Biochemist: The target is a bacterial DUF559 domain-containing protein: MPKKAVPHQYHHYNPQLKHPARRLRTDGTKAEASLWKWGLRASQLRGYAFRRQRPVLHYIADFMCQELMLVIELDGCTHAWEEVAQRDARKQADLEAAGFTVLRFTDEEVLTQMNSVMARIEVYIDSFEAGRRG

The starting minibinder is: SRLMMEARLDDLIDGARRDVEAIKQAVALMREYLRLYPEQRDESQEFFSNLDGVIKYYARRNPGDEEAKRALEEAKRLIADFRRQ

Predicted structure:
Amino acid sequence: MPKKAVPHQYHHYNPQLKHPARRLRTDGTKAEASLWKWGLRASQLRGYAFRRQRPVLHYIADFMCQELMLVIELDGCTHAWEEVAQRDARKQADLEAAGFTVLRFTDEEVLTQMNSVMARIEVYIDSFEAGRRG
Amino acid sequence: SRLMMEARLDDLIDGARRDVEAIKQAVALMREYLRLYPEQRDESQEFFSNLDGVIKYYARRNPGDEEAKRALEEAKRLIADFRRQ
């Protein structure tokens, strides 16, 4: 068991953001579903097992692969809100301190530029695999 | 406990892309998990989805491994049985 993983979840659902973010959550759900279906699920990416909504430390990662030490986060338009941006920056800093790499993509990138998103993930995997051999 | 089994399944699946023994142990542990925790359908579906992909990846890279072939056939049967439920 990864000793840095925390089993219990902070649900990504935040009641304080419920009403203002309804439309944005719908688009974010579509982007998350698209990346999962076409890129990550079922270990389709070189046999690496990604998980959705995974507890990591005291956070919930949108997507995580333990073997790669990789977290992938999708940013909706609420990321520009100061409170959300500060929370996301703290989350990223804590994850990086624990040894994870965090890749961030906007919902728009996923929905309209999936090939580019996958290429960036594969560049990370190439680098990770080269470092492991070396 | 259930959480410990899930953590072990995660570890086995993460190692399985290059290791038929991890595949075999993951299949055995998934069988026990289904028996003990039949209500955990979403978790089981997630584990099986990753196991299916790891099996396909391993088979593509190890086409002549007879021990792996037997383990992969057992895993495929378990996955098919689960999906019929």

Structural biologist: All structures and binding effects here are computed, not measured.

Biochemist: Rate D to G at binder position 11 with Y to L at position 57: helps, hurts, or neutral? D11, in helix 1, has no lasting target contact, while Y57, in helix 3, rests on the target's R46 and G47.

Structural biologist: Hurts, by prediction, and no reliable bound arrangement emerges. Leucine may cover that target loop less well than a flat ring, and glycine may loosen helix 1.

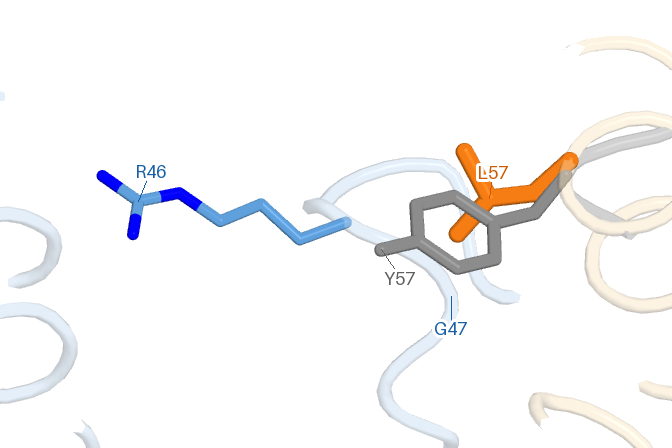
Y to L at position 57, overlaid on the earlier pose, with the old side chain gray, the new one orange and target R46 and G47 blue. The close-ups each come from a single predicted structure, whose polar contacts are dashed; the description keeps to bonds found in a majority of the models.

Biochemist: Binder R17 hydrogen-bonds to the target's R46 backbone, lies against G47 and Y48, and pairs with E67 and E129. Binder E46 pairs with target R52. Is binding preserved, improved, or reduced following R to Y at position 17 and E to L at position 46?

Structural biologist: Greatly reduced, in the prediction, with no dependable placement. Both changes remove charges that complement the target, so either could be responsible.

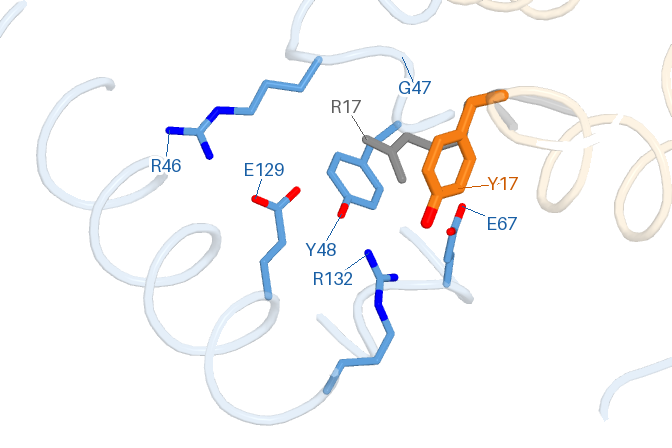
R to Y at position 17, overlaid on the earlier pose near target R46, Y48, E67 and E129.

Biochemist: D10, in helix 1, forms salt bridges with target R51 and R54. What happens to binding with D to K at position 10?

Structural biologist: It is predicted to fall sharply, and the binder's position becomes uncertain. Lysine puts a positive charge beside those arginines, probably turning attraction into repulsion.

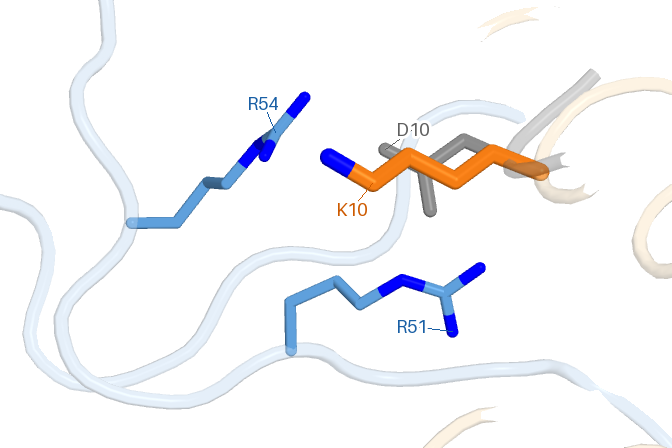
D to K at position 10, with target R51 and R54.

Biochemist: What do R to Q at position 17 and R to D at position 18 do to affinity? Both arginines sit near the target's positive R132, but only R17 pairs with its E67 and E129.

Structural biologist: They lower predicted affinity severely, leaving no convincing complex. Neutral, shorter glutamine probably cannot replace R17's network, whatever aspartate does to ease the repulsion.

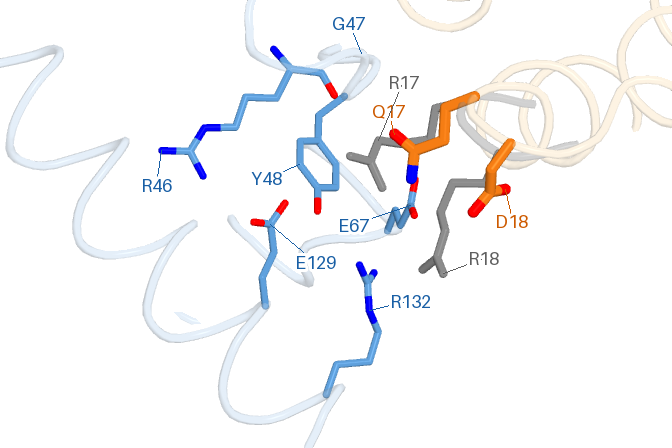
R to Q at position 17 and R to D at position 18, overlaid on the earlier pose near target E67, E129 and R132.

Biochemist: How do you rate L to P at position 3 with A to L at position 59? Neither original residue consistently touches the target.

Structural biologist: The pair is predicted to help, and this variant becomes the parent sequence. The new residues also stay off the target, though binder R18 gains a salt bridge to target E67. The helices may settle differently, but direct contacts don't explain the gain.

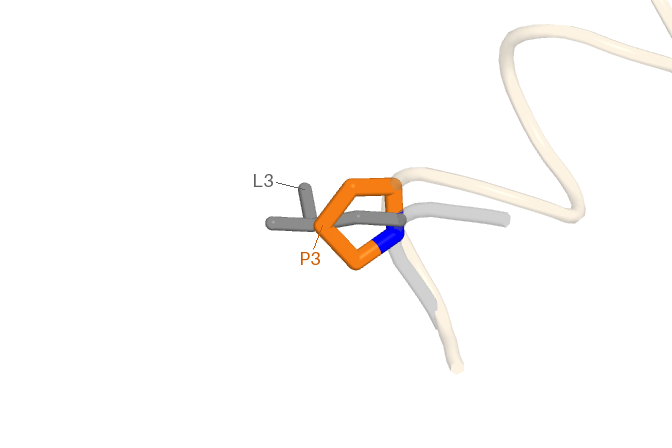
L to P at position 3, with no target residue near enough to draw.

Biochemist: In this parent, D10 pairs with target R51 and R54, while E46 only grazes target W36, R51 and R52. Is binding preserved, improved, or reduced following D to W at position 10 and E to Q at position 46?

Structural biologist: Reduced, as modelled. W10 leans on target R51 without the salt bridges, and Q46 makes no stable contact. Binder N50 picks up target A42 but loses A49 and the F50 backbone. Packing seems a poor substitute for charge pairing here.

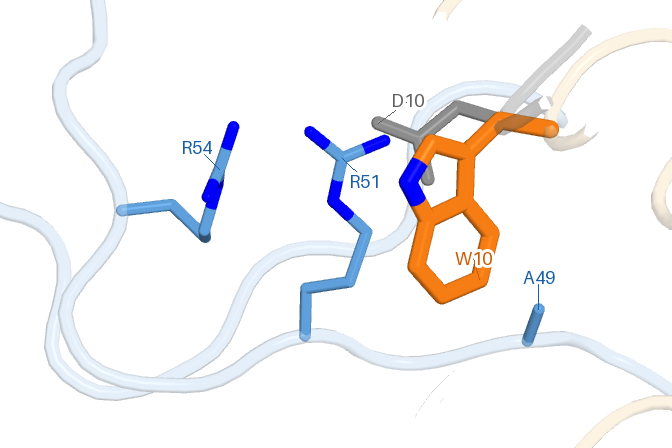
D to W at position 10, with target A49, R51 and R54.

Biochemist: N50, in helix 3, hydrogen-bonds to target S43 and the F50 backbone, and sits against A49. What happens with N to W at position 50?

Structural biologist: Predicted binding drops steeply, with no trustworthy fit. Asparagine's small amide suits the loop's exposed backbone, whereas tryptophan is probably too bulky and cannot reproduce those bonds.

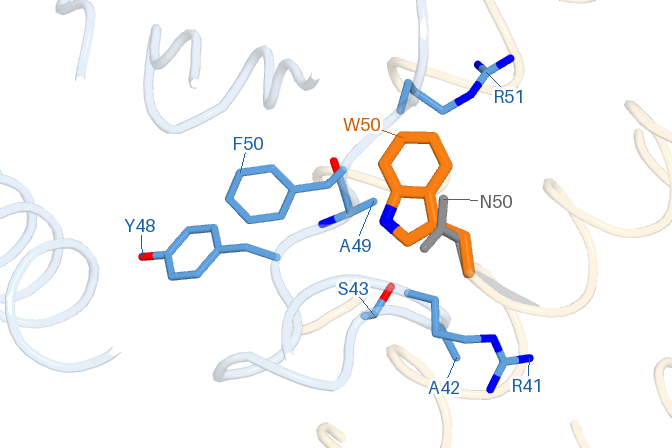
N to W at position 50, overlaid on the earlier pose near target S43, A49 and F50.

Biochemist: What does Y to K at position 57 do to affinity, given the ring's contact with target R46 and G47?

Structural biologist: It is expected to lower it greatly, and no clear binding mode remains. Lysine gives up the broad aromatic surface and may also repel target R46.

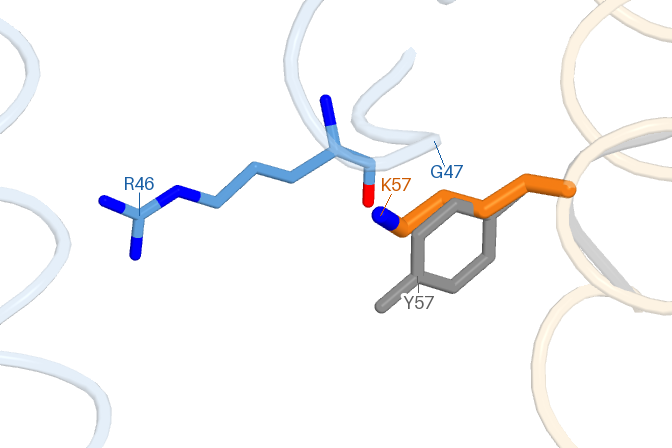
Y to K at position 57, overlaid on the earlier pose near target R46 and G47.

Biochemist: Rate D to V at position 14 with E to Q at position 46. D14 touches the similarly charged target E67, and E46 brushes target W36, R51 and R52.

Structural biologist: They hurt predicted binding. V14 still touches E67, and Q46 settles against W36 and R52, bonding to the latter's backbone. However, binder R17 loses its salt bridge to target E129. That loss, or the removal of the acids, may outweigh the new contacts.

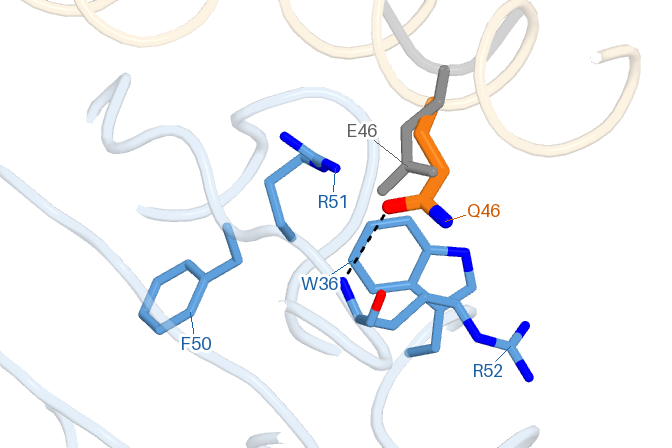
E to Q at position 46, with target W36, R51 and R52.

Biochemist: Binder R17 and R18 both pair with target E67, and R17 also holds target E129 and the R46 loop. Is binding preserved, improved, or reduced following R to L at position 17 and R to K at position 18?

Structural biologist: Much reduced, by prediction, and the binder has no assured placement. Lysine keeps its position's charge, so I suspect the leucine, though neither change is isolated.

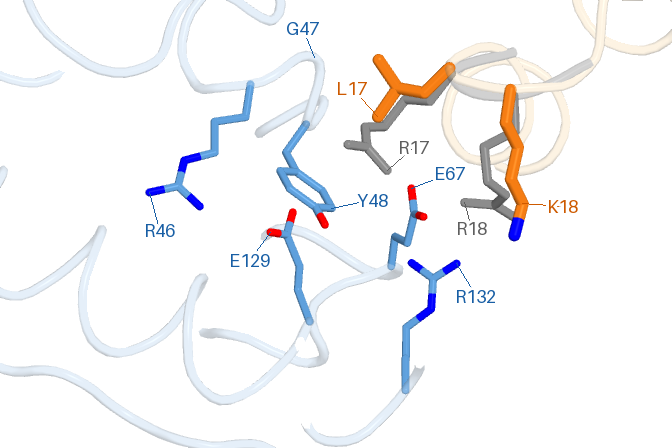
R to L at position 17 and R to K at position 18, overlaid on the earlier pose near target R46, E67 and E129.

Biochemist: What happens with D to L at position 10 and Y to F at position 57? The aspartate bridges target R51 and R54, and the tyrosine covers target R46 and G47.

Structural biologist: Computed binding goes far down, without a credible complex. Losing the aspartate's charge seems the likelier cause, since phenylalanine retains the ring.

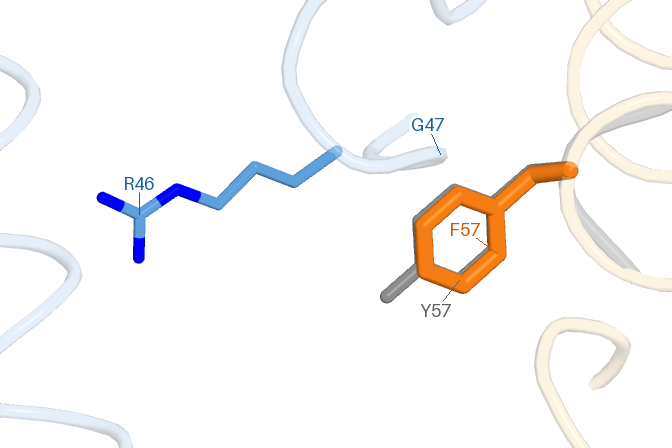
Y to F at position 57, overlaid on the earlier pose near target R46 and G47.

Biochemist: D14 lies against target E67, while binder S49 hydrogen-bonds to target R41 and touches A42. What do D to E at position 14 and S to E at position 49 do to affinity?

Structural biologist: They raise predicted affinity substantially, and both enter the parent sequence. E14 adds a hydrogen bond to target Q66, and E49 forms a salt bridge with R41. Binder D11 also bonds to Q66, and binder E46 rests on target R51. Longer reach at 14 and complementary charge at 49 may both contribute.

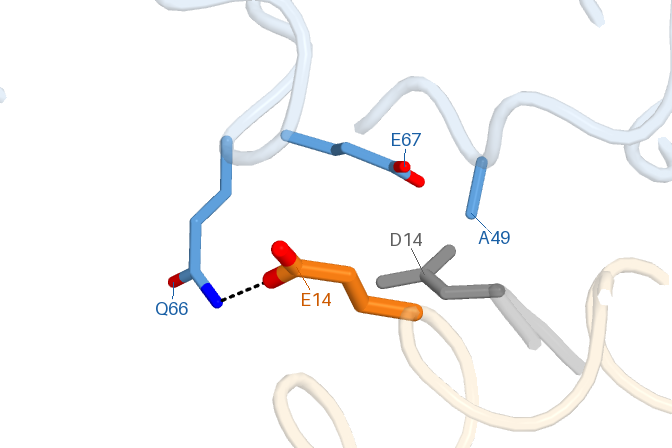
D to E at position 14, with target A49, Q66 and E67.

Biochemist: Rate E to H at position 14 with E to D at position 46. E14 contacts target Q66 and E67, while E46 now touches target W36 and pairs with R51.

Structural biologist: They hurt, in the prediction. H14 keeps E67 but loses the Q66 bond, and D46 trades its partners for target R52. Binder E6 gains target R54, but binder D11 and R18 lose their bonds to Q66 and E67 respectively. Glutamate's reach may suit this arrangement better.

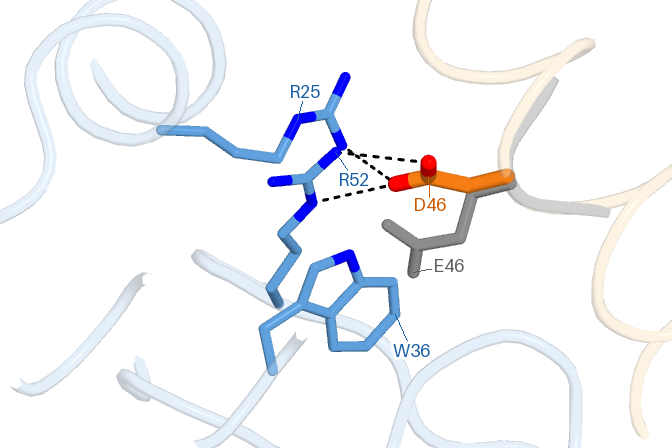
E to D at position 46, with the old binder overlaid on the new pose near target R25, W36 and R52.

Biochemist: F48, in helix 3, has no persistent target contact. Is binding preserved, improved, or reduced following F to L at position 48?

Structural biologist: Improved, as modelled, so the parent sequence takes on L48. Leucine makes no regular target contact either, but binder E46 gains a hydrogen bond to the target's R52 backbone. Repacking within the binder may position the helix better.

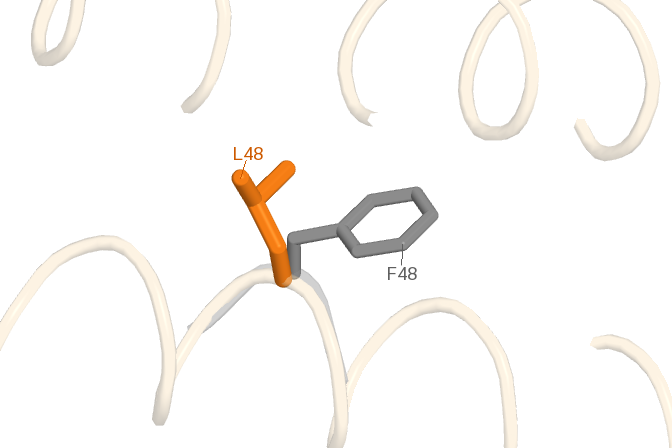
F to L at position 48, with no target residue near enough to draw.

Biochemist: What happens with E to M at position 49 and Y to F at position 57? E49 pairs with target R41 and touches A42, and Y57 lies on target R46 and G47.

Structural biologist: Binding is expected to go down. Both replacements keep the packing, but the R41 salt bridge disappears. That is a plausible cause, although tyrosine's hydroxyl could matter too.

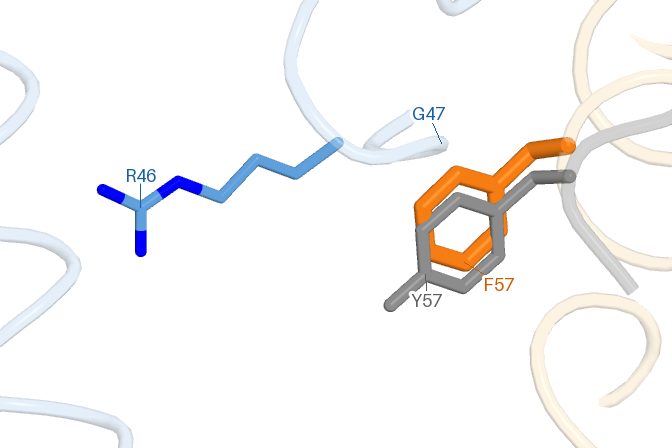
Y to F at position 57, with target R46 and G47.

Biochemist: What do D to E at position 10 and R to K at position 18 do to affinity? D10 bridges target R51 and R54, while R18 now merely sits near target R132.

Structural biologist: They lower the predicted affinity. E10 keeps the salt bridges, and K18 has no settled contact. Binder V54 gains target G47, while binder E46 loses its bond to the target's R52 backbone. Charges are unchanged, so side-chain length or shape may matter.

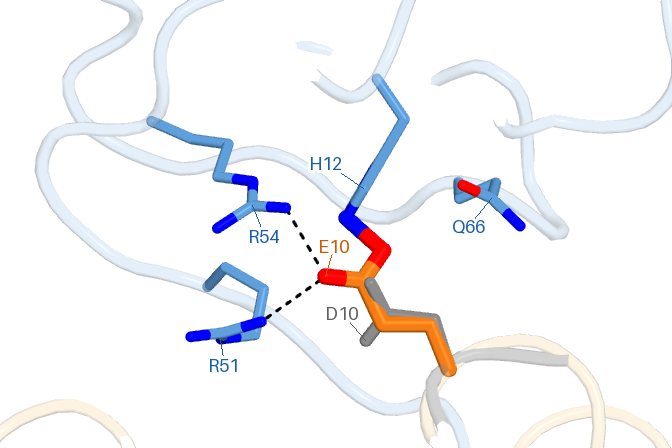
D to E at position 10, with the old binder overlaid on the new pose near target R51 and R54.

Biochemist: Rate E to W at position 46 with F to D at position 47. E46 touches target W36 and pairs with R51 and R52, and binder F47 leans on that same R51.

Structural biologist: They hurt badly, by prediction. W46 keeps only W36, and although D47 pairs with R51, the binder shifts and its D11 and E14 lose target Q66. Moving bulk and charge around on helix 3 seems to unsettle helix 1's contacts too.

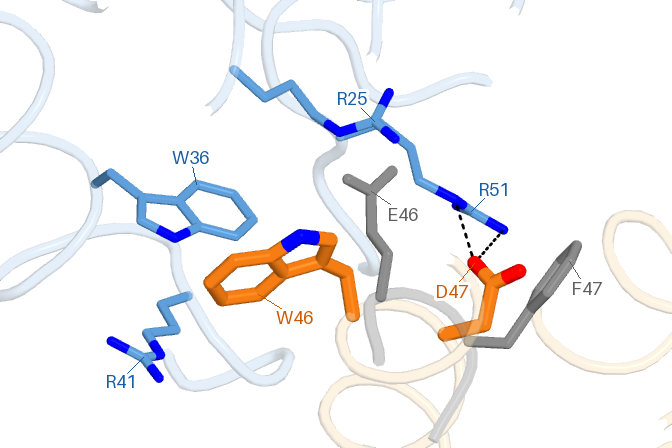
E to W at position 46 and F to D at position 47, with the old binder overlaid on the new pose near target W36 and R51.

Biochemist: Is binding preserved, improved, or reduced following E to P at position 49 and Y to F at position 57? The glutamate meets target R41 and A42, the tyrosine target R46 and G47.

Structural biologist: Reduced, as computed. P49 still touches A42 and F57 keeps the ring contacts, but the R41 salt bridge goes, and binder F47 leaves target R51. Besides removing the charge, proline may distort helix 3.

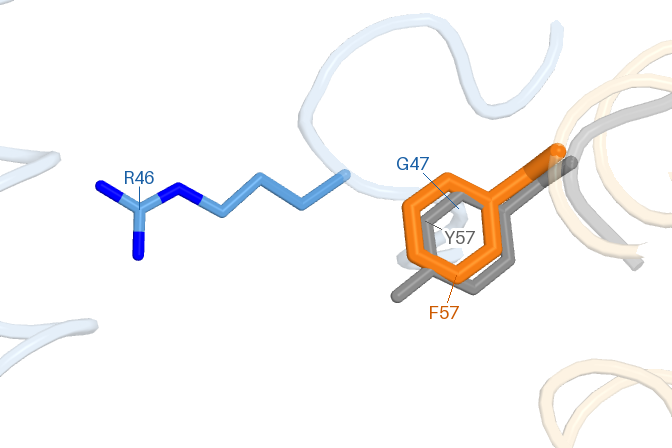
Y to F at position 57, beside target R46 and G47.

Biochemist: What happens with R to Y at position 18 and E to D at position 46? R18 is near target R132, and E46 engages target W36, R51 and R52.

Structural biologist: Predicted binding stays about level, and the parent sequence is kept. Y18 skims target E67, D46 retains W36 and the R52 salt bridge, and binder N50 gains a bond to the target's A42 backbone. That bond, or less repulsion from R132, may offset losing R51.

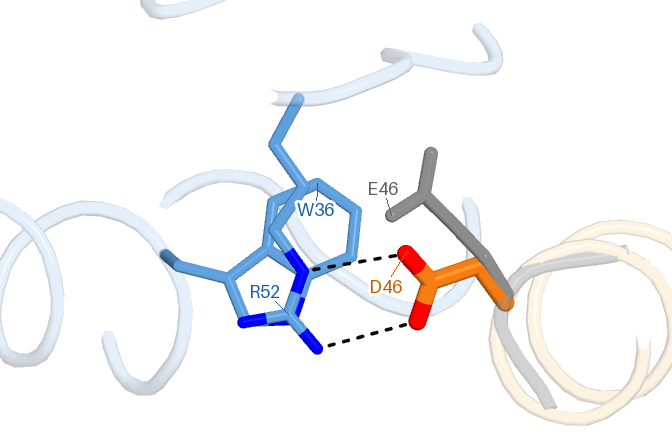
E to D at position 46, with the old binder overlaid on the new pose near target W36 and R52.

Biochemist: Which sequence comes out best overall?

Structural biologist: The one combining L to P at position 3, D to E at 14, F to L at 48, S to E at 49 and A to L at 59. It is predicted to bind far better than the start, with a confidently modelled interface: SRPMMEARLDDLIEGARRDVEAIKQAVALMREYLRLYPEQRDESQEFLENLDGVIKYYLRRNPGDEEAKRALEEAKRLIADFRRQ

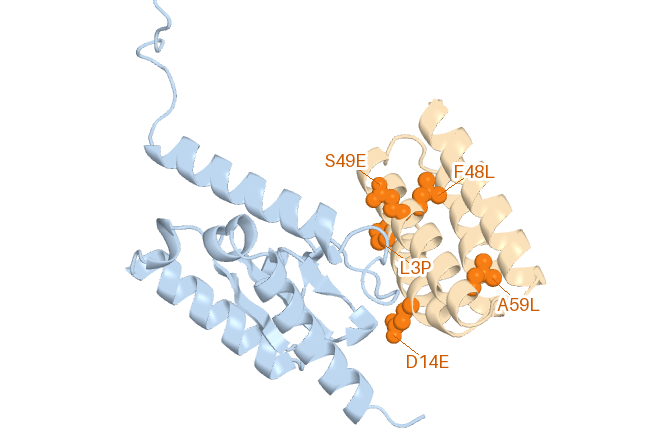
The final complex, with the target pale blue, the binder pale orange and side chains that differ from the start as orange spheres.

Biochemist: What does this target want from a binder?

Structural biologist: The predictions favor acids on helices 1 and 3 facing the target's arginines: aspartate at 10 for R51 and R54, glutamate at 49 for R41, and an acid at 46 for R52, with glutamate there also reaching R51. They favor glutamate at 14 for target Q66, and arginine at 17 for target E67 and the R46 backbone. The target's loop appears to suit a small amide at binder position 50 and tyrosine at 57. Away from the interface, leucine at 48 is favored, as are P3 and L59 together.

They argue against positive charge at 10 or 57 and bulk at 50. With less certainty, because those changes come in pairs, they also discourage replacing R17 or removing the acids at 46 and 49.